The target was a phage replication protein from Bacillaceae, possibly a single domain of it, and the starting design was a 74-residue minibinder. All structures and outcomes here come from a structure prediction model, and real binding may differ.

Target sequence: MAKFRMIQTGFWHDPKVMEEMTPEDKFFFMYLLTNPQVTQIGIYRITKKQVAFETGFSVETVQLLFERFLNQHKLIRYNAETRELAIKNWAKHNLGRGGKPMLDCIQKELEDVKDRSLIGYIGQFVANESIRELFASFCLQTDDTLTTSGQEEE

Starting design: NRIREILLKLLELIEEASELAKKSKKGSDLVVGVSWEGDKIYVSVGKNPDDLKDFYFEADDPEKFLAALAKVLQ

Computed backbone of the complex, before any changes:
Amino acid sequence: MAKFRMIQTGFWHDPKVMEEMTPEDKFFFMYLLTNPQVTQIGIYRITKKQVAFETGFSVETVQLLFERFLNQHKLIRYNAETRELAIKNWAKHNLGRGGKPMLDCIQKELEDVKDRSLIGYIGQFVANESIRELFASFCLQTDDTLTTSGQEEE
Amino acid sequence: NRIREILLKLLELIEEASELAKKSKKGSDLVVGVSWEGDKIYVSVGKNPDDLKDFYFEADDPEKFLAALAKVLQ
Repeated sequence: MAKFRMIQTGFWHDPKVMEEMTPEDKFFFMYLLTNPQVTQIGIYRITKKQVAFETGFSVETVQLLFERFLNQHKLIRYNAETRELAIKNWAKHNLGRGGKPMLDCIQKELEDVKDRSLIGYIGQFVANESIRELFASFCLQTDDTLTTSGQEEE
Repeated sequence: NRIREILLKLLELIEEASELAKKSKKGSDLVVGVSWEGDKIYVSVGKNPDDLKDFYFEADDPEKFLAALAKVLQ
């Protein structure tokens, strides 16, 4: 099965994208969706230095772009301690179908995720029941989901 | 920088595909599939992941991409 990173062309018709994203923002988002580190589940390890090396941006520019995508565009999450990035709407466009080989791939990738809150973040957008159940099984391995998320809402 | 050059071309192709899809009335739902093989990037276009065509091209070959896009928009 060919592994593809899917980009909908309709994104470029969205007036918010056209008005709010600079050319650098558009290139950066393309990079986040398509770079060689991207996984099937849309959660992957990447450092800001590696981004700078691969994009040609300065580290300072990469830091500004991360800040914009985290806080202004709100299209990603990033854990700086584990160096893990998650793309907000990844599952909507990339996790639609799952036969046994796809589910096995997803399970292996989920096993490698250190920050399990990212699994919950992506999993909320999964429409396929088998895939959603698999994501949920990795979130239920700890009791911490009951204690903090309601207090960090903003 | 090789990845940067490839991704800049990919961005141009996707923006062009978006404009053509908007004008054709059929293509607001087009999907561009991207895959890596080593330091090369291959692209395809279709209506959804199950409709991707077997037109895998290096991203620096825009004529093949646009030809595949034209077929999808028919």

The binder held the target with a helix and a strand. On its first helix, L7, L8, L10, L11 and I14 covered a hydrophobic patch formed by target I7, W12, F27, M30 and Y31. Binder I3 and R4 reached target E54 and T55 at one end, while S18 and K22 met target H13 at the other. Binder L30, V32 and V34 made backbone hydrogen bonds to target T9, I7 and R5, pairing the two proteins as in a β-sheet. Beside that pairing, binder V31, P49 and L52 rested against target M6, and S35 and Y56 against target F4.

Each step edited the parent sequence, meaning the best binder so far, which at first was the starting design.

The first step, S18F, was predicted to impair binding severely. The helix serine had nestled against target W12 and hydrogen-bonded to target H13 and the backbone of T9. With phenylalanine, the binder could not be placed reliably. The ring probably needed more room than this corner offered, and the edit was dropped.

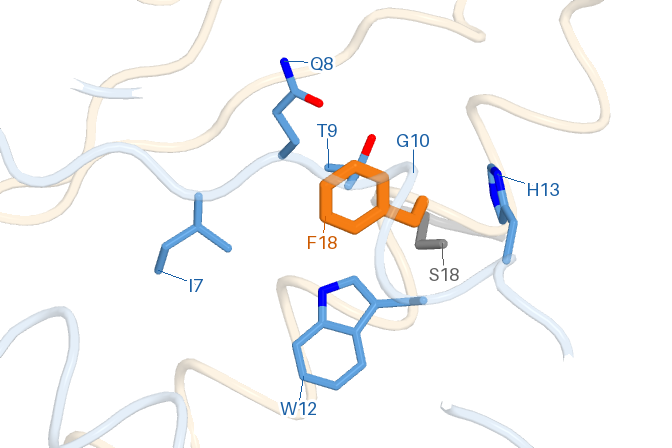
S18F overlaid on the parent's pose near target T9, W12 and H13, with the old side chain gray, the new one orange and target residues blue. In every panel, a dashed line is a polar contact in that particular model; the text goes by what most predictions agree on, which may be fewer bonds.

Step 2 combined A17F, K22R and L52I, and predicted binding fell sharply. In the helix, A17 had grazed target T9 and K22 had leaned on target H13, while L52 met target M6 from a loop. A ring at 17 or a differently branched side chain at 52 may have fitted poorly, but no dependable complex emerged to show which. The parent sequence stood.

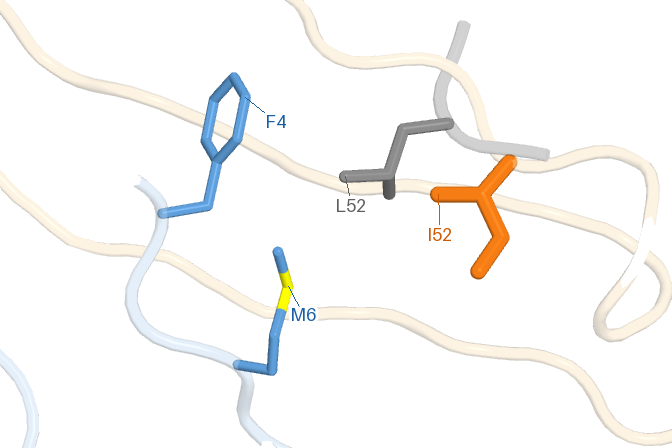
L52I overlaid on the parent's pose, beside target F4 and M6.

L11R, alone in step 3, was predicted to impair binding heavily and was discarded. The leucine had sat mid-helix against target W12 and F27, and the variant's position on the target was uncertain. The likely cause was a long, charged side chain forced among aromatic rings, where it would give up water with little compensation.

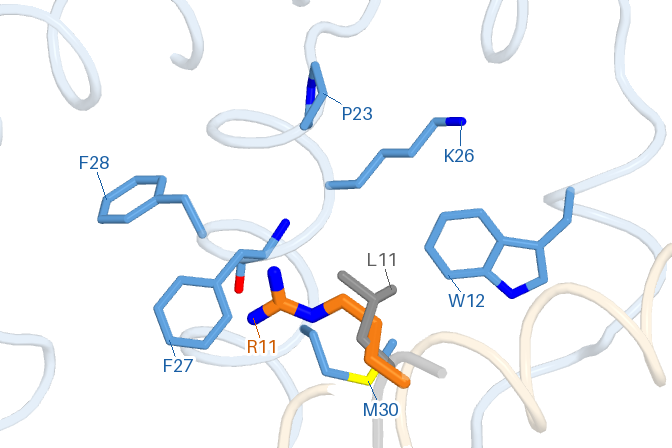
L11R overlaid on the parent's pose, among target W12, K26, F27 and M30.

Step 4 made I3V, V31T and S35R, with essentially no change in predicted binding. The shorter valine kept target E54 but lost P36. On the binder's strand, threonine preserved valine's branched shape against target M6 and added a hydrogen bond to target Q8, while R35 reached target A2 as well as F4. These exchanges brought no net benefit and were not kept.

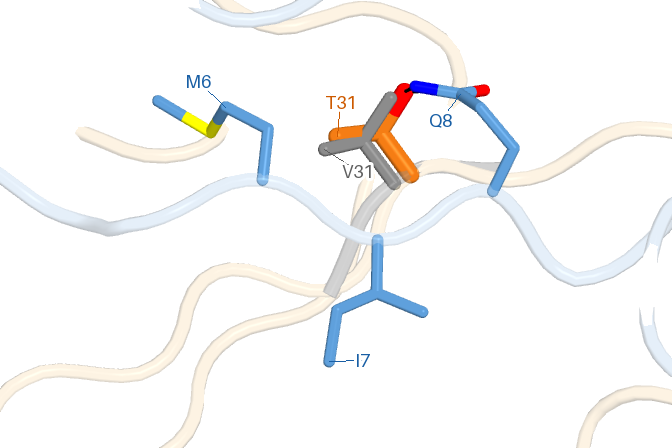
V31T with target M6, I7 and Q8.

For L20F, K22R and L52F in step 5, the prediction was a large impairment. Helix residue L20 had made no consistent target contact, whereas K22 and L52 had touched target H13 and M6. The new rings might have crowded the interface or the binder's own fold, but without a trustworthy pose the cause stayed open. The set was rejected.

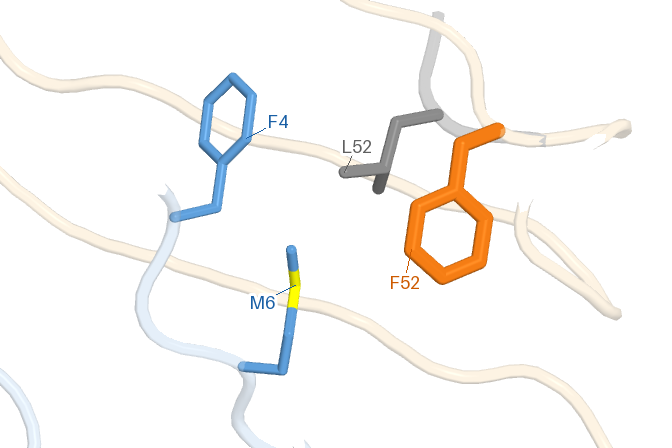
L52F overlaid on the parent's pose, next to target F4 and M6.

Step 6 brought L11I, S18A and W36R, and predicted binding stayed level. Isoleucine remained in the hydrophobic patch, trading target W12 for K26 and M30 while keeping F27. Alanine lay against target T9 without serine's hydrogen bonds. At strand position 36, arginine gave up a hydrogen bond to the backbone of target T34 but formed a salt bridge with target E54. Though not adopted, the set suggested that another aliphatic residue could serve at 11 and a small nonpolar one at 18.

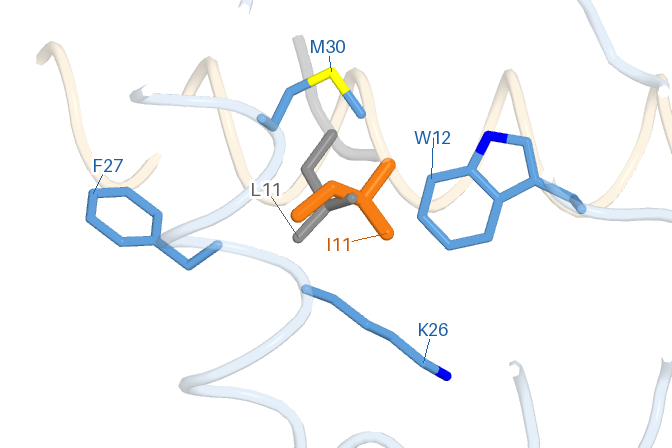
L11I among target W12, K26, F27 and M30.

S18L, P49L and Y56W, in step 7, were predicted to impair binding greatly. All three added bulk: in the helix beside target H13, and in loop positions facing target M6 and F4. The variant had no reliable placement and was dropped. Trouble with leucine at 18 would fit the size limit suggested by phenylalanine and alanine, although the loop edits could also have contributed.

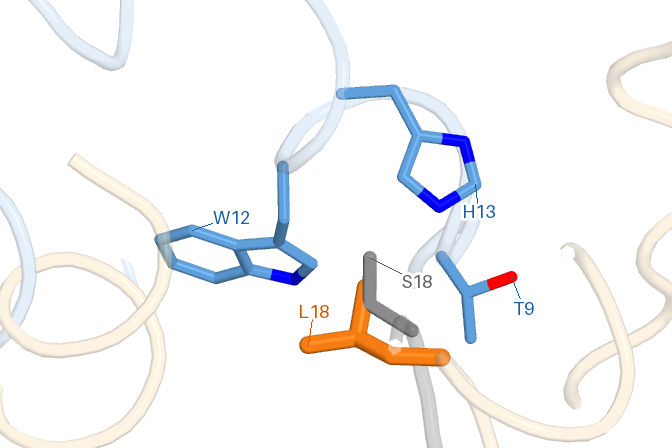
S18L overlaid on the parent's pose, by target T9, W12 and H13.

Step 8 tried L7I, I14Q and D50R, and a steep loss of binding was predicted. Binder L7 had covered target F27 and Y31, binder I14 had fitted among target I7, W12 and M30, and loop residue D50 had lain just within reach of target R97. A polar amide in the hydrophobic patch and a positive charge near an arginine were both plausible liabilities, but the model gave no firm complex. Nothing was carried forward.

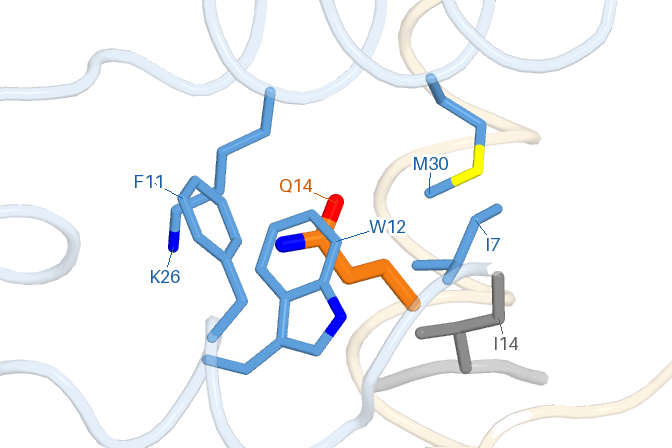
I14Q overlaid on the parent's pose, near target I7, W12 and M30.

With S18A, V31T and D50E in step 9, predicted binding hardly moved. A18 touched target T9 and retained its backbone hydrogen bond to target H13, T31 again bonded to target Q8, and E50 found no lasting partner. Small size appeared to matter more at 18 than the hydroxyl did. The parent sequence was unchanged.

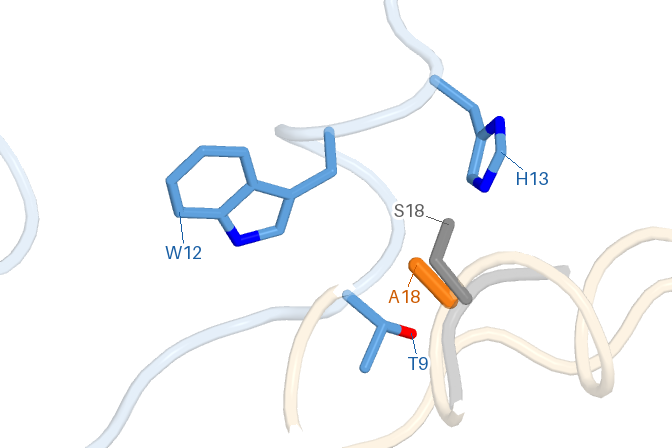
S18A with target T9, W12 and H13.

Step 10 introduced N1S, I14V and V31T, which together were predicted to improve binding. N1 had only brushed target F53, whereas serine hydrogen-bonded to the backbone of target E54. V14 kept isoleucine's partners, target I7, W12 and M30, with less bulk. T31 lay against target M6 and Q8, bonding to the latter. Since V31T had appeared in neutral sets, the other edits may have mattered, but none was isolated. This became the parent sequence.

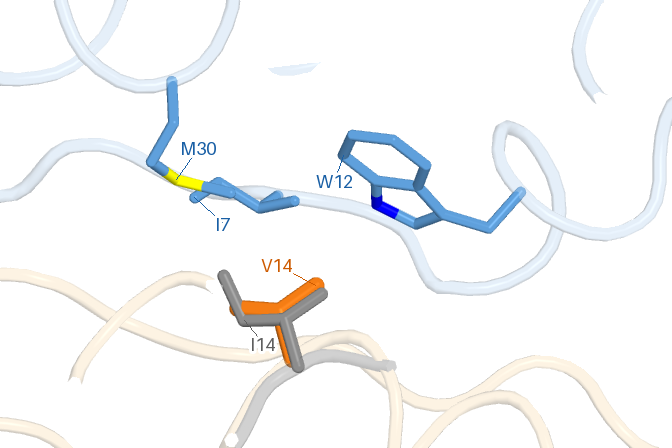
I14V against target I7, W12 and M30.

In step 11, I3V, E15R and K22N were predicted to impair binding badly. These helix positions had touched target E54, K26 and H13 respectively, and the variant could not be positioned with confidence. E15R was a natural suspect, since it replaced a salt bridge to K26 with like charges, and I3V had been tolerated in step 4. K22N could not be excluded, and all three were dropped.

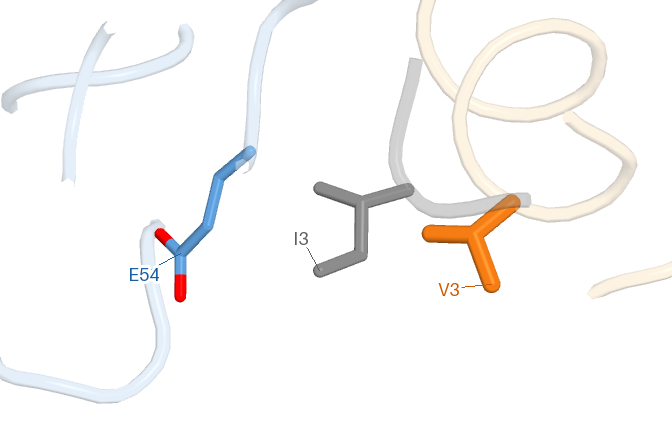
I3V overlaid on the parent's pose, beside target E54.

Step 12 was the single edit D29N, and it was predicted to improve binding. In the loop leading into the binder's strand, aspartate had simply rested against target G10. Asparagine hydrogen-bonded to target Q8 and to the backbone of T9 and G10. Its neutral amide can donate as well as accept hydrogen bonds, which plausibly suited this polar spot. The edit joined the parent sequence.

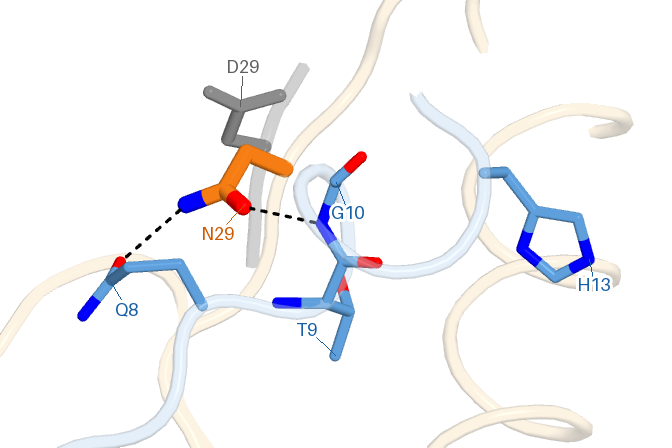
D29N with target Q8, T9, G10 and H13.

S1A, L7M and E15R followed in step 13, with a large predicted impairment. Alanine lost the hydrogen bond to target E54, and arginine lost the salt bridge to target K26. Methionine kept target F27 and Y31 and added M30, so the broken polar links seemed the likelier explanation. E15R had again appeared in a damaging set, though never alone. The variant was set aside.

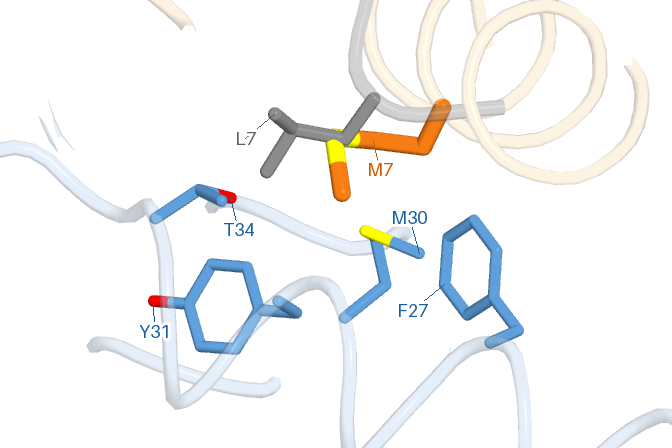
L7M among target F27, M30, Y31 and T34.

Step 14 made L7T, S35K and P49A, and improved binding was predicted. Threonine, though smaller and more polar than leucine, held target F27 and Y31 and gained M30, while binder R4 now reached F27 too. K35 and A49 kept their predecessors' partners, target F4 and M6. The helix may have seated more closely, but methionine had also reached M30, so that contact alone did not explain the gain. All three edits entered the parent sequence.

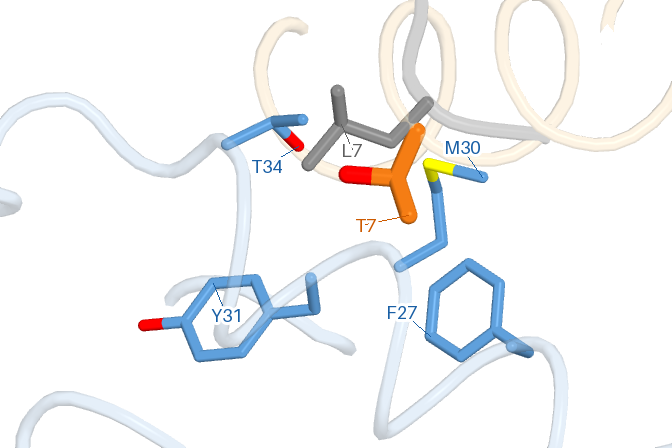
L7T among target F27, M30, Y31 and T34.

Y56Q, in step 15, left predicted binding much as it was. By then the loop tyrosine only skimmed target F4. Glutamine made no stable contact, and binder S44 met F4 instead. Position 56 appeared peripheral, and the edit was not retained.

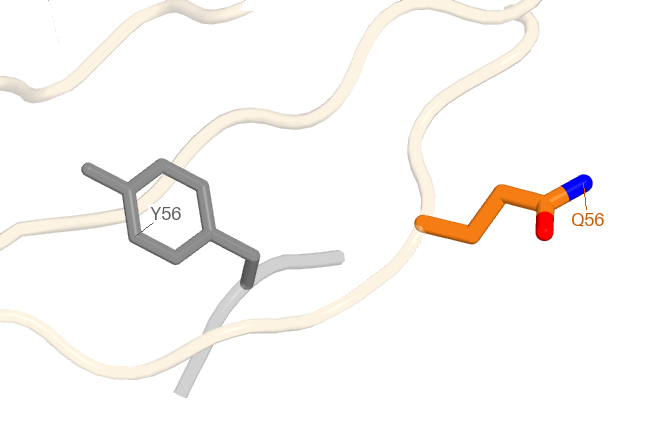
Y56Q, with the old binder overlaid on the new pose and no target residue close enough to draw.

Step 16 combined R4M, K35A and L52D, which were predicted to impair binding drastically. R4 had lain against target F27 and T55 and hydrogen-bonded to the T55 backbone, a bond methionine's side chain could not replace. Alanine offered less surface to target F4, and aspartate put a charge where leucine had met target M6. Any of these could explain why no credible pose formed, and the parent sequence stayed.

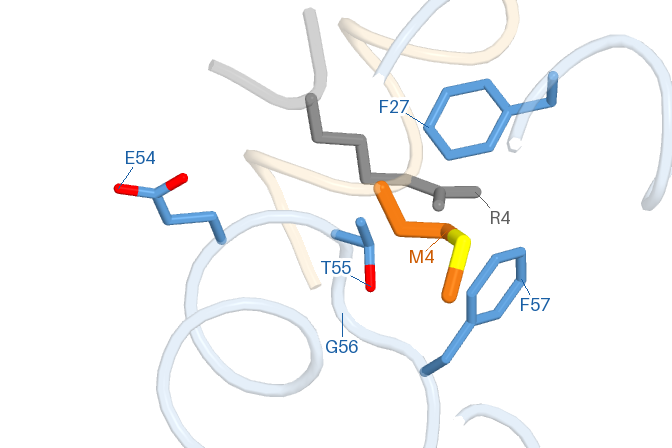
R4M overlaid on the parent's pose, near target F27, E54, T55 and F57.

For K22S, L30E and V34I in step 17, a major drop in binding was predicted. Yet S22 still touched target H13, E30 and I34 kept their backbone bonds to target T9 and R5, and I34 added contact with target I7. The clear loss was at unedited binder N29, whose hydrogen bonds to target Q8, T9 and G10 disappeared. The neighboring glutamate may have unsettled that loop. The edits were discarded.

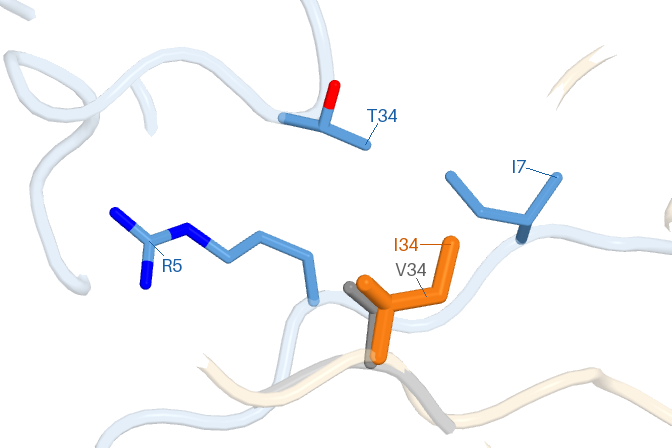
V34I with target R5, I7 and T34.

Step 18 made K22R, N29D and L69V, with no appreciable change in predicted binding. R22 stayed against target H13, and position 69, in the second helix, remained off the interface. D29 lost the bond to target Q8 but kept those to the T9 and G10 backbone, while binder W36 shifted toward target K3 and R5. Asparagine's advantage therefore seemed to depend on context, and K22R looked an unlikely cause of the losses in steps 2 and 5. The set was not adopted.

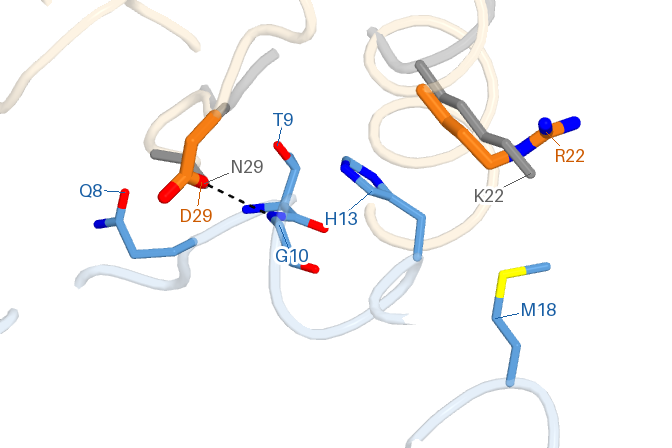
N29D and K22R with target Q8, T9, G10, H13 and M18.

K53P, in step 19, was predicted to leave binding about the same. Neither residue engaged the target consistently, and the loop apparently tolerated proline's rigidity. The edit was not kept.

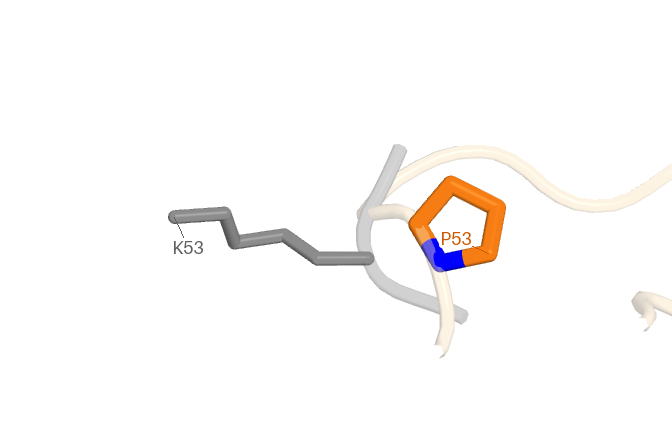
K53P, with no target residue close enough to draw.

The best design overall came from step 14 and carried N1S, L7T, I14V, D29N, V31T, S35K and P49A. It was predicted to bind far better than the start, with a confidently modelled interface.

Final design: SRIREITLKLLELVEEASELAKKSKKGSNLTVGVKWEGDKIYVSVGKNADDLKDFYFEADDPEKFLAALAKVLQ

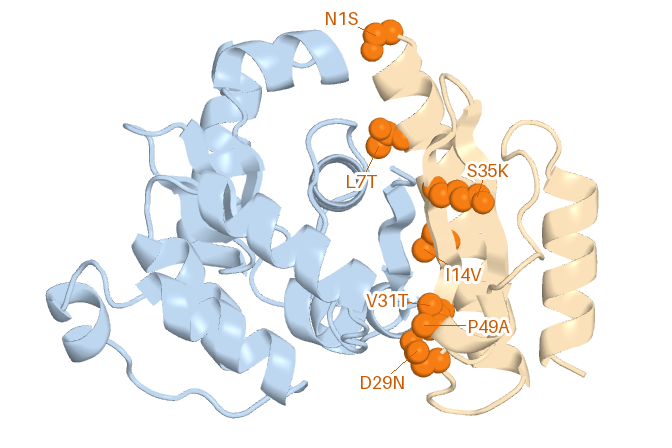
The final complex, with the target pale blue, the binder pale orange and side chains that differ from the start as orange spheres.

Against this target, the predictions favored a binder strand paired with the backbone of target R5, I7 and T9, alongside a helix covering target W12, F27, M30 and Y31. On that helix they favored leucine or isoleucine at 11, valine or isoleucine at 14, and serine or alanine at 18, with threonine fitting at 7. Around this core, the best design used polar partners: binder S1 for target E54, R4 for T55, E15 for K26, and N29 and T31 for Q8. Of the retained edits, only D29N showed a predicted benefit on its own.

The predictions argued most directly against bulk at binder position 18 and arginine at 11. Evidence from combined edits also counted against glutamine at 14, a positive charge at 15, glutamate at 30, and replacing R4 or the L52 that covered target M6. Positions 53, 56 and 69 appeared to offer little to gain.